# Fitting a nanobody to a cupin surface

A methionine stood out on this surface: a flexible, hydrophobic residue in a loop, directly after a glutamate and two arginines. The target was a cupin type-2 domain-containing protein from Actinomycetes, possibly a single domain of it, and the binder was a nanobody.

Target sequence: MSPIDLFDRAVHLLPDGTVESGERRMATDGGGWQLAVFHVDSDADVHAEHWEMHPASDEAVCCLRGSLRLYLRPDIAGAPETTVHLTAGTAFLVPRRRWHRFELDEPSDIMSIGLRGGTRQEPV

Starting nanobody: QVQLVESGGGLVQAGGSLRLSCAASGRTLSLYAMAWFRQAPGKEREFVAAVSQSGRTNYADSVKGRFTISRDNAKNTVFLQMNSLKPEDTAVYYCAARFYPSRSHSVGEYDYWGQGTQVTVSS

Predicted structure:
Amino acid sequence: MSPIDLFDRAVHLLPDGTVESGERRMATDGGGWQLAVFHVDSDADVHAEHWEMHPASDEAVCCLRGSLRLYLRPDIAGAPETTVHLTAGTAFLVPRRRWHRFELDEPSDIMSIGLRGGTRQEPV
Amino acid sequence: QVQLVESGGGLVQAGGSLRLSCAASGRTLSLYAMAWFRQAPGKEREFVAAVSQSGRTNYADSVKGRFTISRDNAKNTVFLQMNSLKPEDTAVYYCAARFYPSRSHSVGEYDYWGQGTQVTVSS
Repeated sequence: MSPIDLFDRAVHLLPDGTVESGERRMATDGGGWQLAVFHVDSDADVHAEHWEMHPASDEAVCCLRGSLRLYLRPDIAGAPETTVHLTAGTAFLVPRRRWHRFELDEPSDIMSIGLRGGTRQEPV
Repeated sequence: QVQLVESGGGLVQAGGSLRLSCAASGRTLSLYAMAWFRQAPGKEREFVAAVSQSGRTNYADSVKGRFTISRDNAKNTVFLQMNSLKPEDTAVYYCAARFYPSRSHSVGEYDYWGQGTQVTVSS
């Protein structure tokens, strides 16, 4: 069994405990967790103009290389955004249903672990 | 969810030109990298051209120099200008959208697909 290239394929963690490789996808119809790794070069690559929200699970967002900022949208209108800086070797756990977005400090490698069922996006 | 609808296909003589359009609804195209794929009868769906969220383009070797992909995010539309058409370009052409960045252009990386538009190039 050969290693998989994480920049080309995702790891899918299925409810029955099966672990398999698959395509990196925005939505997972099987309900399984996706571990996906991305090389990102610009704010467009991280969809910086949109908020994202995952209702089905908390999400681990990990910086493997580089540096980026994660913004949490406040629950109360008018309150300031919360900013989390992620540098290589750090992770932040985004609670489910929390709207968040990203901007890059530099080209980065990011890992995301979560359930993407029901994921939504909204313009900033 | 984004819905994609292709148009502009048809019958054209070899050496001619066609412009395909892909209209999106439901979500703004600025979220997505967009691509055109094609499928001839009895063949697998193959990559033709892509344009990233930032506007970077990529083309299959077989169409480079003849086809041009472009996007108009204000009109929520992506285009494929096909010049110098050859009989081997005959296929159903599909518009596709993906959310995540990827260096590959495999079919499995694209989350949303149109229903396709037929292009037929006669000798």

Nothing was measured experimentally; all structures and binding effects were computational predictions. Numbering ran sequentially along each chain, without an antibody scheme. Every mutation was in the binder, and each variant was compared with the best so far, the working design.

## 1. Q53P

Q53P, in CDR2, was predicted to weaken binding. Neither the starting design nor this variant could be placed reliably on the target, so contacts offered no explanation.

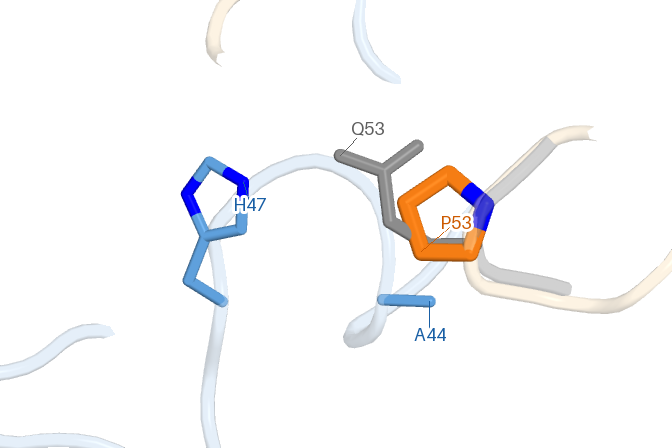
Q53P near target A44 and H47, with the old side chain gray, the new one orange and target residues blue. Throughout, dashed lines are the polar contacts of just the one model drawn; the text counts only contacts that most of the models share.

## 2. Y32L and S54H

Y32L in CDR1 and S54H in CDR2 together gave a predicted loss. The binding position remained uncertain, leaving the cause unknown.

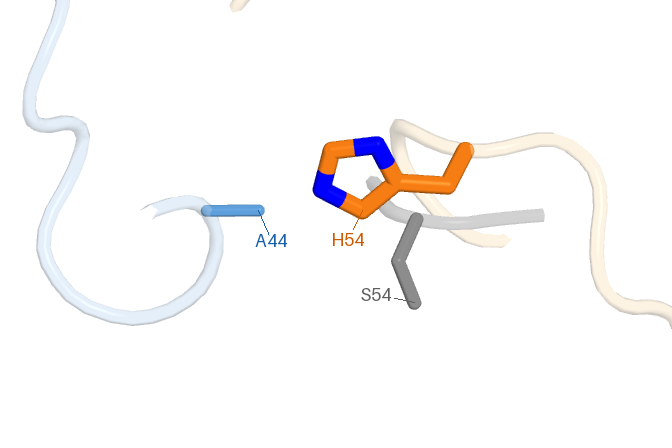
S54H near target A44.

## 3. Q53N, S106R and Y112E

Q53N, S106R and Y112E brought a large predicted gain and became the working design. A credible complex now appeared. In CDR3, R106 formed salt bridges with target D8 and E23, hydrogen-bonded to the D8 backbone and lay against target R9 despite their shared charge. Binder N53 rested on target A44, while E112 made no consistent contact. An arginine spanning two carboxylates was a plausible anchor, but its contribution was not isolated.

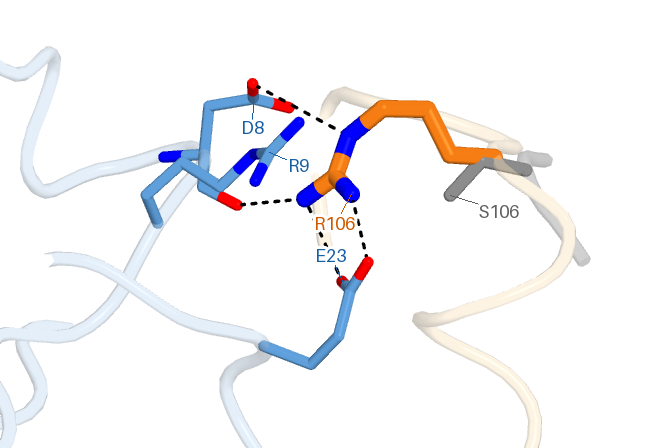
S106R with target D8, R9 and E23.

## 4. N53S, S104T and Y110F

The variant with N53S, S104T and Y110F was expected to be a weaker binder. The shorter S53 only grazed target A44. T104 kept the serine's hydrogen bond to target D8, and position 110 remained marginal to target R25. Binder D111 gained a hydrogen bond to the target M26 backbone, but E109 lost a salt bridge with target R24.

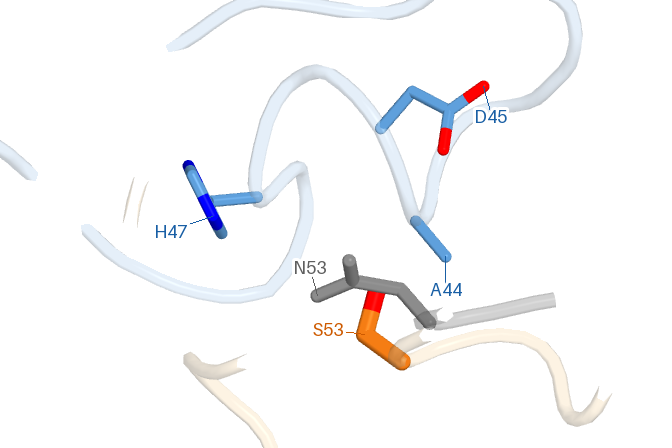
N53S with target A44, D45 and H47.

## 5. D111E

D111E, in CDR3, was predicted to strengthen binding and was carried forward. The aspartate had hardly reached target R25. The glutamate lay along target R25, M26 and A27, hydrogen-bonding to the backbone from M26 to T28 and to the T28 side chain. In this setting, the extra methylene probably brought the carboxylate within reach of the loop.

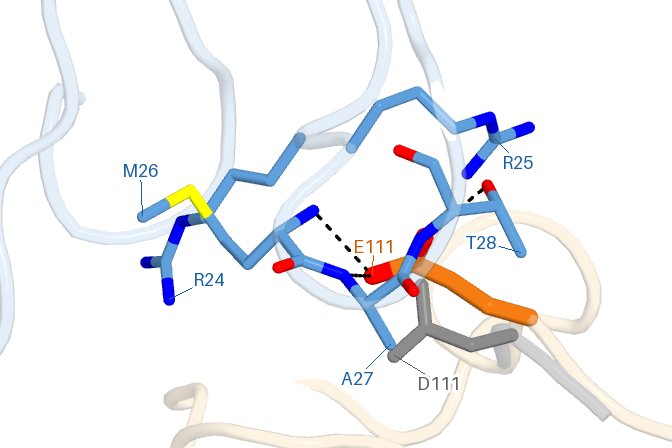
D111E with target R24 through T28.

## 6. Y100L, R106S and E111D

Combining Y100L, R106S and E111D produced a large predicted loss. S106 gave up both salt bridges, and D111 kept only the hydrogen bond to the target M26 backbone. L100 retained the tyrosine's contacts with target M26 and F38 but exchanged H47 for R24 and R25. Undoing two previously retained mutations probably contributed.

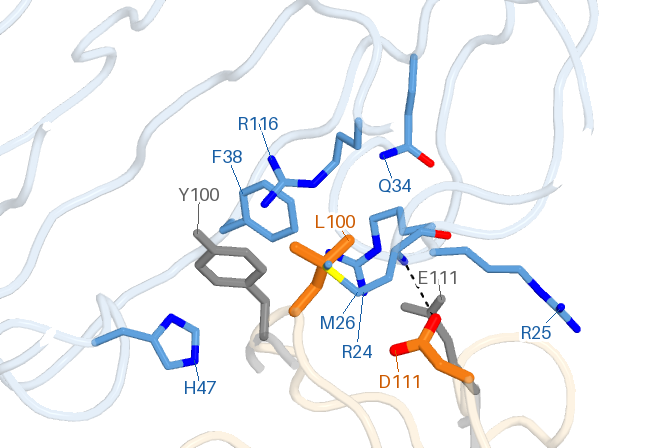
Y100L and E111D with target R24, R25, M26, F38 and H47.

## 7. S30T, R56Y and R106Y

S30T, R56Y and R106Y were predicted to be highly damaging together. No reliable complex remained. Binder S30 and R56 had only brushed target H50 and D41, respectively, so removing the charge that paired with target D8 and E23 was the likeliest cause.

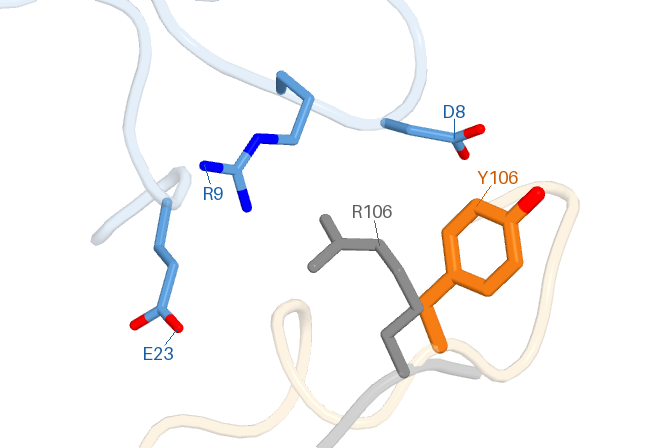
R106Y with target D8, R9 and E23.

## 8. E109N

E109N was predicted to be tolerated, with essentially no change, and was not kept. The glutamate had sat near the like charges of target D8 and E23, whereas the neutral asparagine hydrogen-bonded to D8. Shifts elsewhere may have offset this: binder R27 lost a hydrogen bond to target Q121, and Y100 left target H47 for R24 and R25.

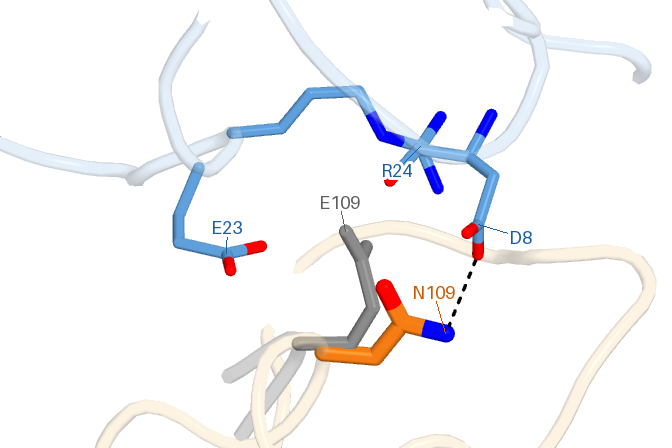
E109N with target D8, E23 and R24.

## 9. Y100F and R106K

Two conservative mutations, Y100F and R106K, gave a predicted loss. K106 kept a salt bridge with target D8 but lost E23, R9 and the backbone hydrogen bond. F100 shifted from target H47 toward R24 and R25, and binder E111 lost part of its hold on the loop. Lysine's single amino group may have been unable to replace arginine's broad guanidinium.

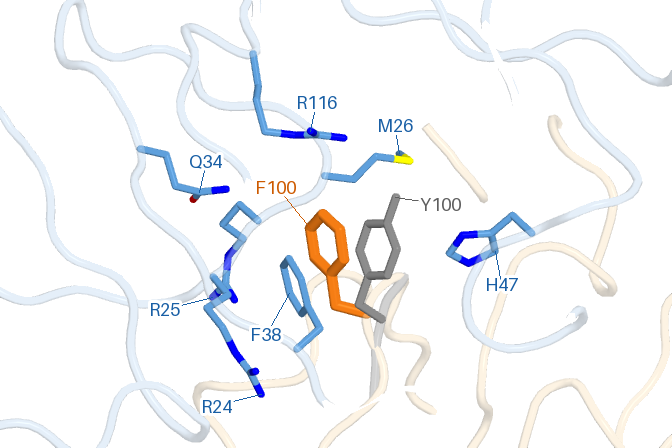
Y100F with target R24, R25, M26, F38 and H47.

## 10. T28A and E109N

T28A with E109N was predicted to be advantageous, and both entered the working design. N109 again replaced repulsion with a hydrogen bond to target D8. Binder Y32 gained contact with target M26, while Y100 traded M26 and H47 for R24 and R25. Since E109N alone had been neutral, T28A apparently tipped the balance. Its own contacts did not explain why, as threonine and alanine both merely skimmed target H50.

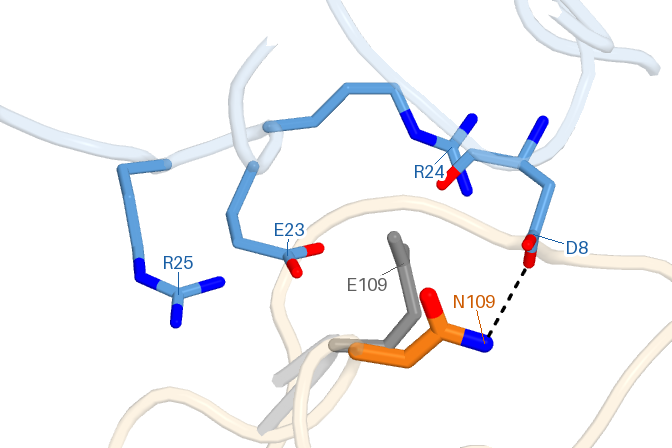
E109N with target D8, E23, R24 and R25.

## 11. A28P, R106S and N109E

With A28P, R106S and N109E, the design was expected to be a much weaker binder. P28 stayed peripheral. E109 exchanged the hydrogen bond to target D8 for a salt bridge with target R24, but S106 made no lasting contact. The new ion pair seemingly could not make up for the arginine's lost network.

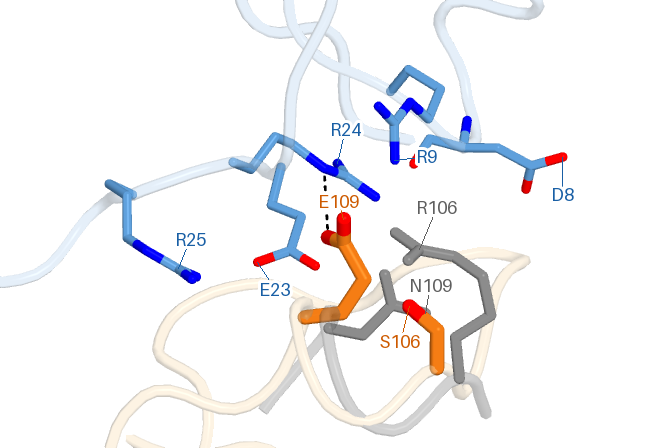
N109E and R106S with target D8, R9, E23, R24 and R25.

## 12. A33S, F99D and E111D

A33S, F99D and E111D yielded a predicted gain and were all carried forward. D99 gave up the phenylalanine's packing against target H47, kept the backbone hydrogen bond to it and the M26 contact, and added a salt bridge with target R24. D111 paired with target R25 and still bonded to the M26 backbone. Position 33 stayed out of contact. In CDR2, N53 and S54 engaged target D45 as R56 lost its salt bridge there.

Giving each target arginine a carboxylate was a plausible benefit. Glutamate had earlier been favored at 111, so the preferred length may have depended on neighboring residues.

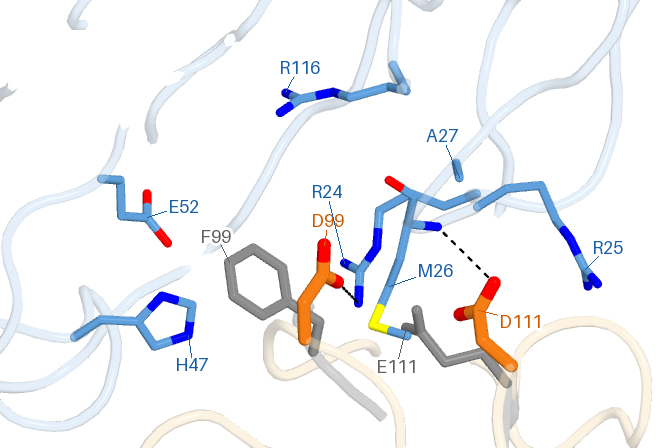
F99D and E111D with target R24, R25, M26 and H47.

## 13. S52H, R103G and E112L

S52H, R103G and E112L were predicted to weaken binding sharply. R103 had formed a salt bridge with target D5 and leaned on F7; glycine offered only a backbone hydrogen bond to F7. L112 lost the glutamate's contact with target M26, and H52 lost the serine's faint one with target D45. Binder N53 and S54 also released D45, so several explanations were possible.

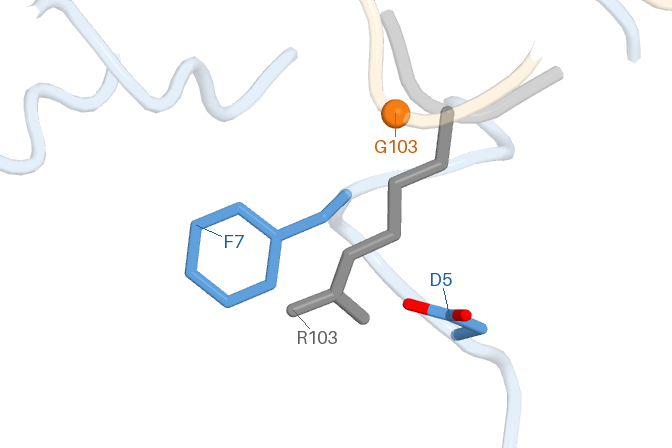
R103G with target D5 and F7.

## 14. L31N, Y32K and R106Q

A large predicted loss followed L31N, Y32K and R106Q. The binder could no longer be positioned with confidence. L31 had nestled against target H47, H50 and Q121, and Y32 against target M26. The replacements made this CDR1 patch more polar, while glutamine removed the charge facing target D8 and E23.

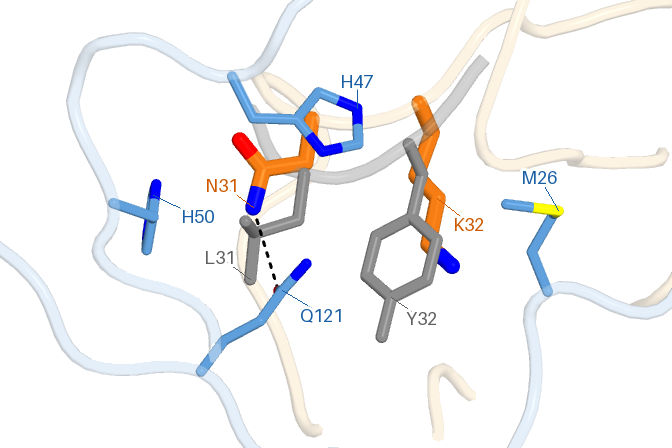
L31N and Y32K with target M26, H47, H50 and Q121.

## 15. Y32N, G108N and N109H

Y32N, G108N and N109H were together predicted to be severely damaging. No dependable arrangement emerged. Previously, Y32 had touched target M26, G108 had made a backbone hydrogen bond to target R25, and N109 had by then been hydrogen-bonding to target E23. Losing the ring or the glycine's flexibility may have mattered.

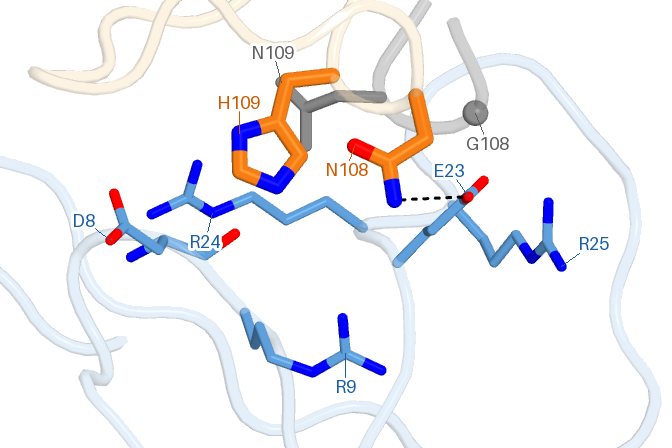
N109H and G108N with target D8, E23, R24 and R25.

## 16. P101F and Y110G

The P101F and Y110G variant was expected to bind far more weakly. Its placement was unresolved. P101 had lain against target D45 and hydrogen-bonded through its backbone to target R24, while Y110 had scarcely met target R25. Removing a rigid proline and adding a flexible glycine may have disturbed the shape of CDR3.

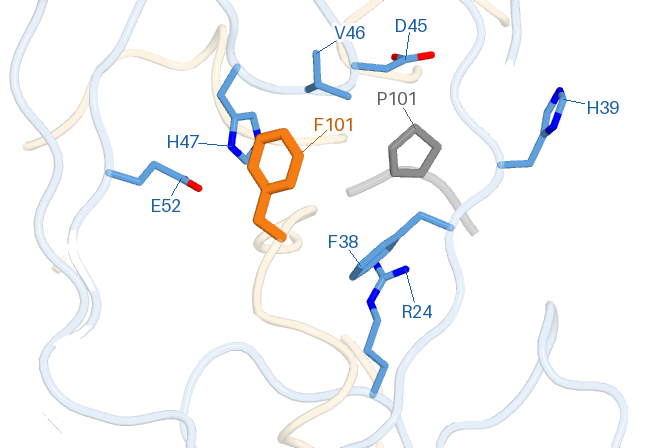
P101F, laid onto the earlier design's pose, with target R24, F38, D45 and H47.

## 17. Y100I and P101L

Y100I with P101L gave a large predicted loss. Again, no trustworthy complex formed. Both original residues had made backbone hydrogen bonds to target R24, and Y100 had rested against target F38 and H47. Hydrophobicity alone apparently could not replace the shapes of the two rings.

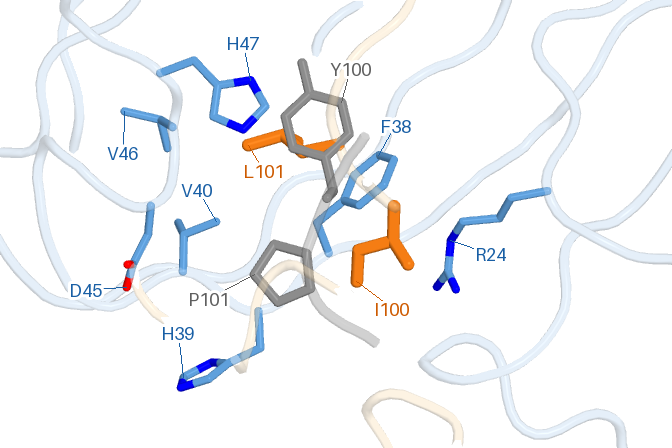
Y100I and P101L with target R24, F38, D45 and H47.

## What this target wanted

Variant 12 was the best overall, with a confidently modelled interface and a large predicted gain over the start. It carried T28A, A33S, Q53N, F99D, S106R, E109N and Y112E, with position 111 back at aspartate.

Final nanobody: QVQLVESGGGLVQAGGSLRLSCAASGRALSLYSMAWFRQAPGKEREFVAAVSNSGRTNYADSVKGRFTISRDNAKNTVFLQMNSLKPEDTAVYYCAARDYPSRSHRVGNYDEWGQGTQVTVSS

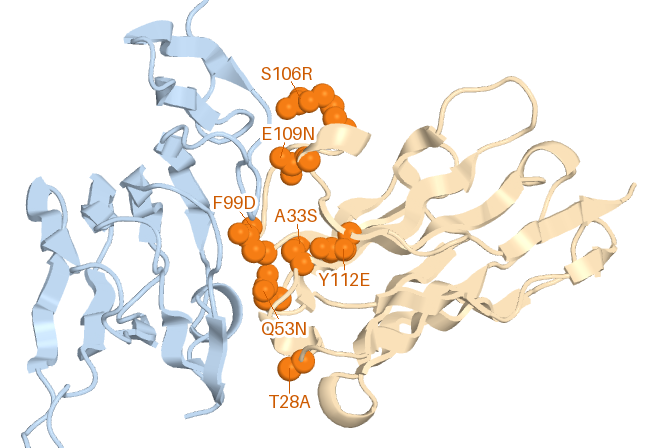
The final complex, with the target pale blue, the binder pale orange and side chains that differ from the start as orange spheres.

The predictions favored a CDR3 that matched charges locally. Binder R106 spanned target D8 and E23, and R103 met target D5. Carboxylates at binder 99 and 111 answered target R24 and R25, while neutral N109 suited the acidic patch without being advantageous alone.

Around these pairs, the models favored binder L31 against target H47, H50 and Q121, Y32 against target M26, and Y100 against target F38 and H47. Binder P101 and G108 supplied backbone hydrogen bonds to the two arginines, and small polar residues at 53 and 54 met target A44 and D45.

The predictions argued most consistently against replacing R106, even with lysine. They also disfavored removing R103, making the CDR1 patch more polar, or altering Y100, P101 or G108. All these changes came with other mutations, so their individual costs remained inferences.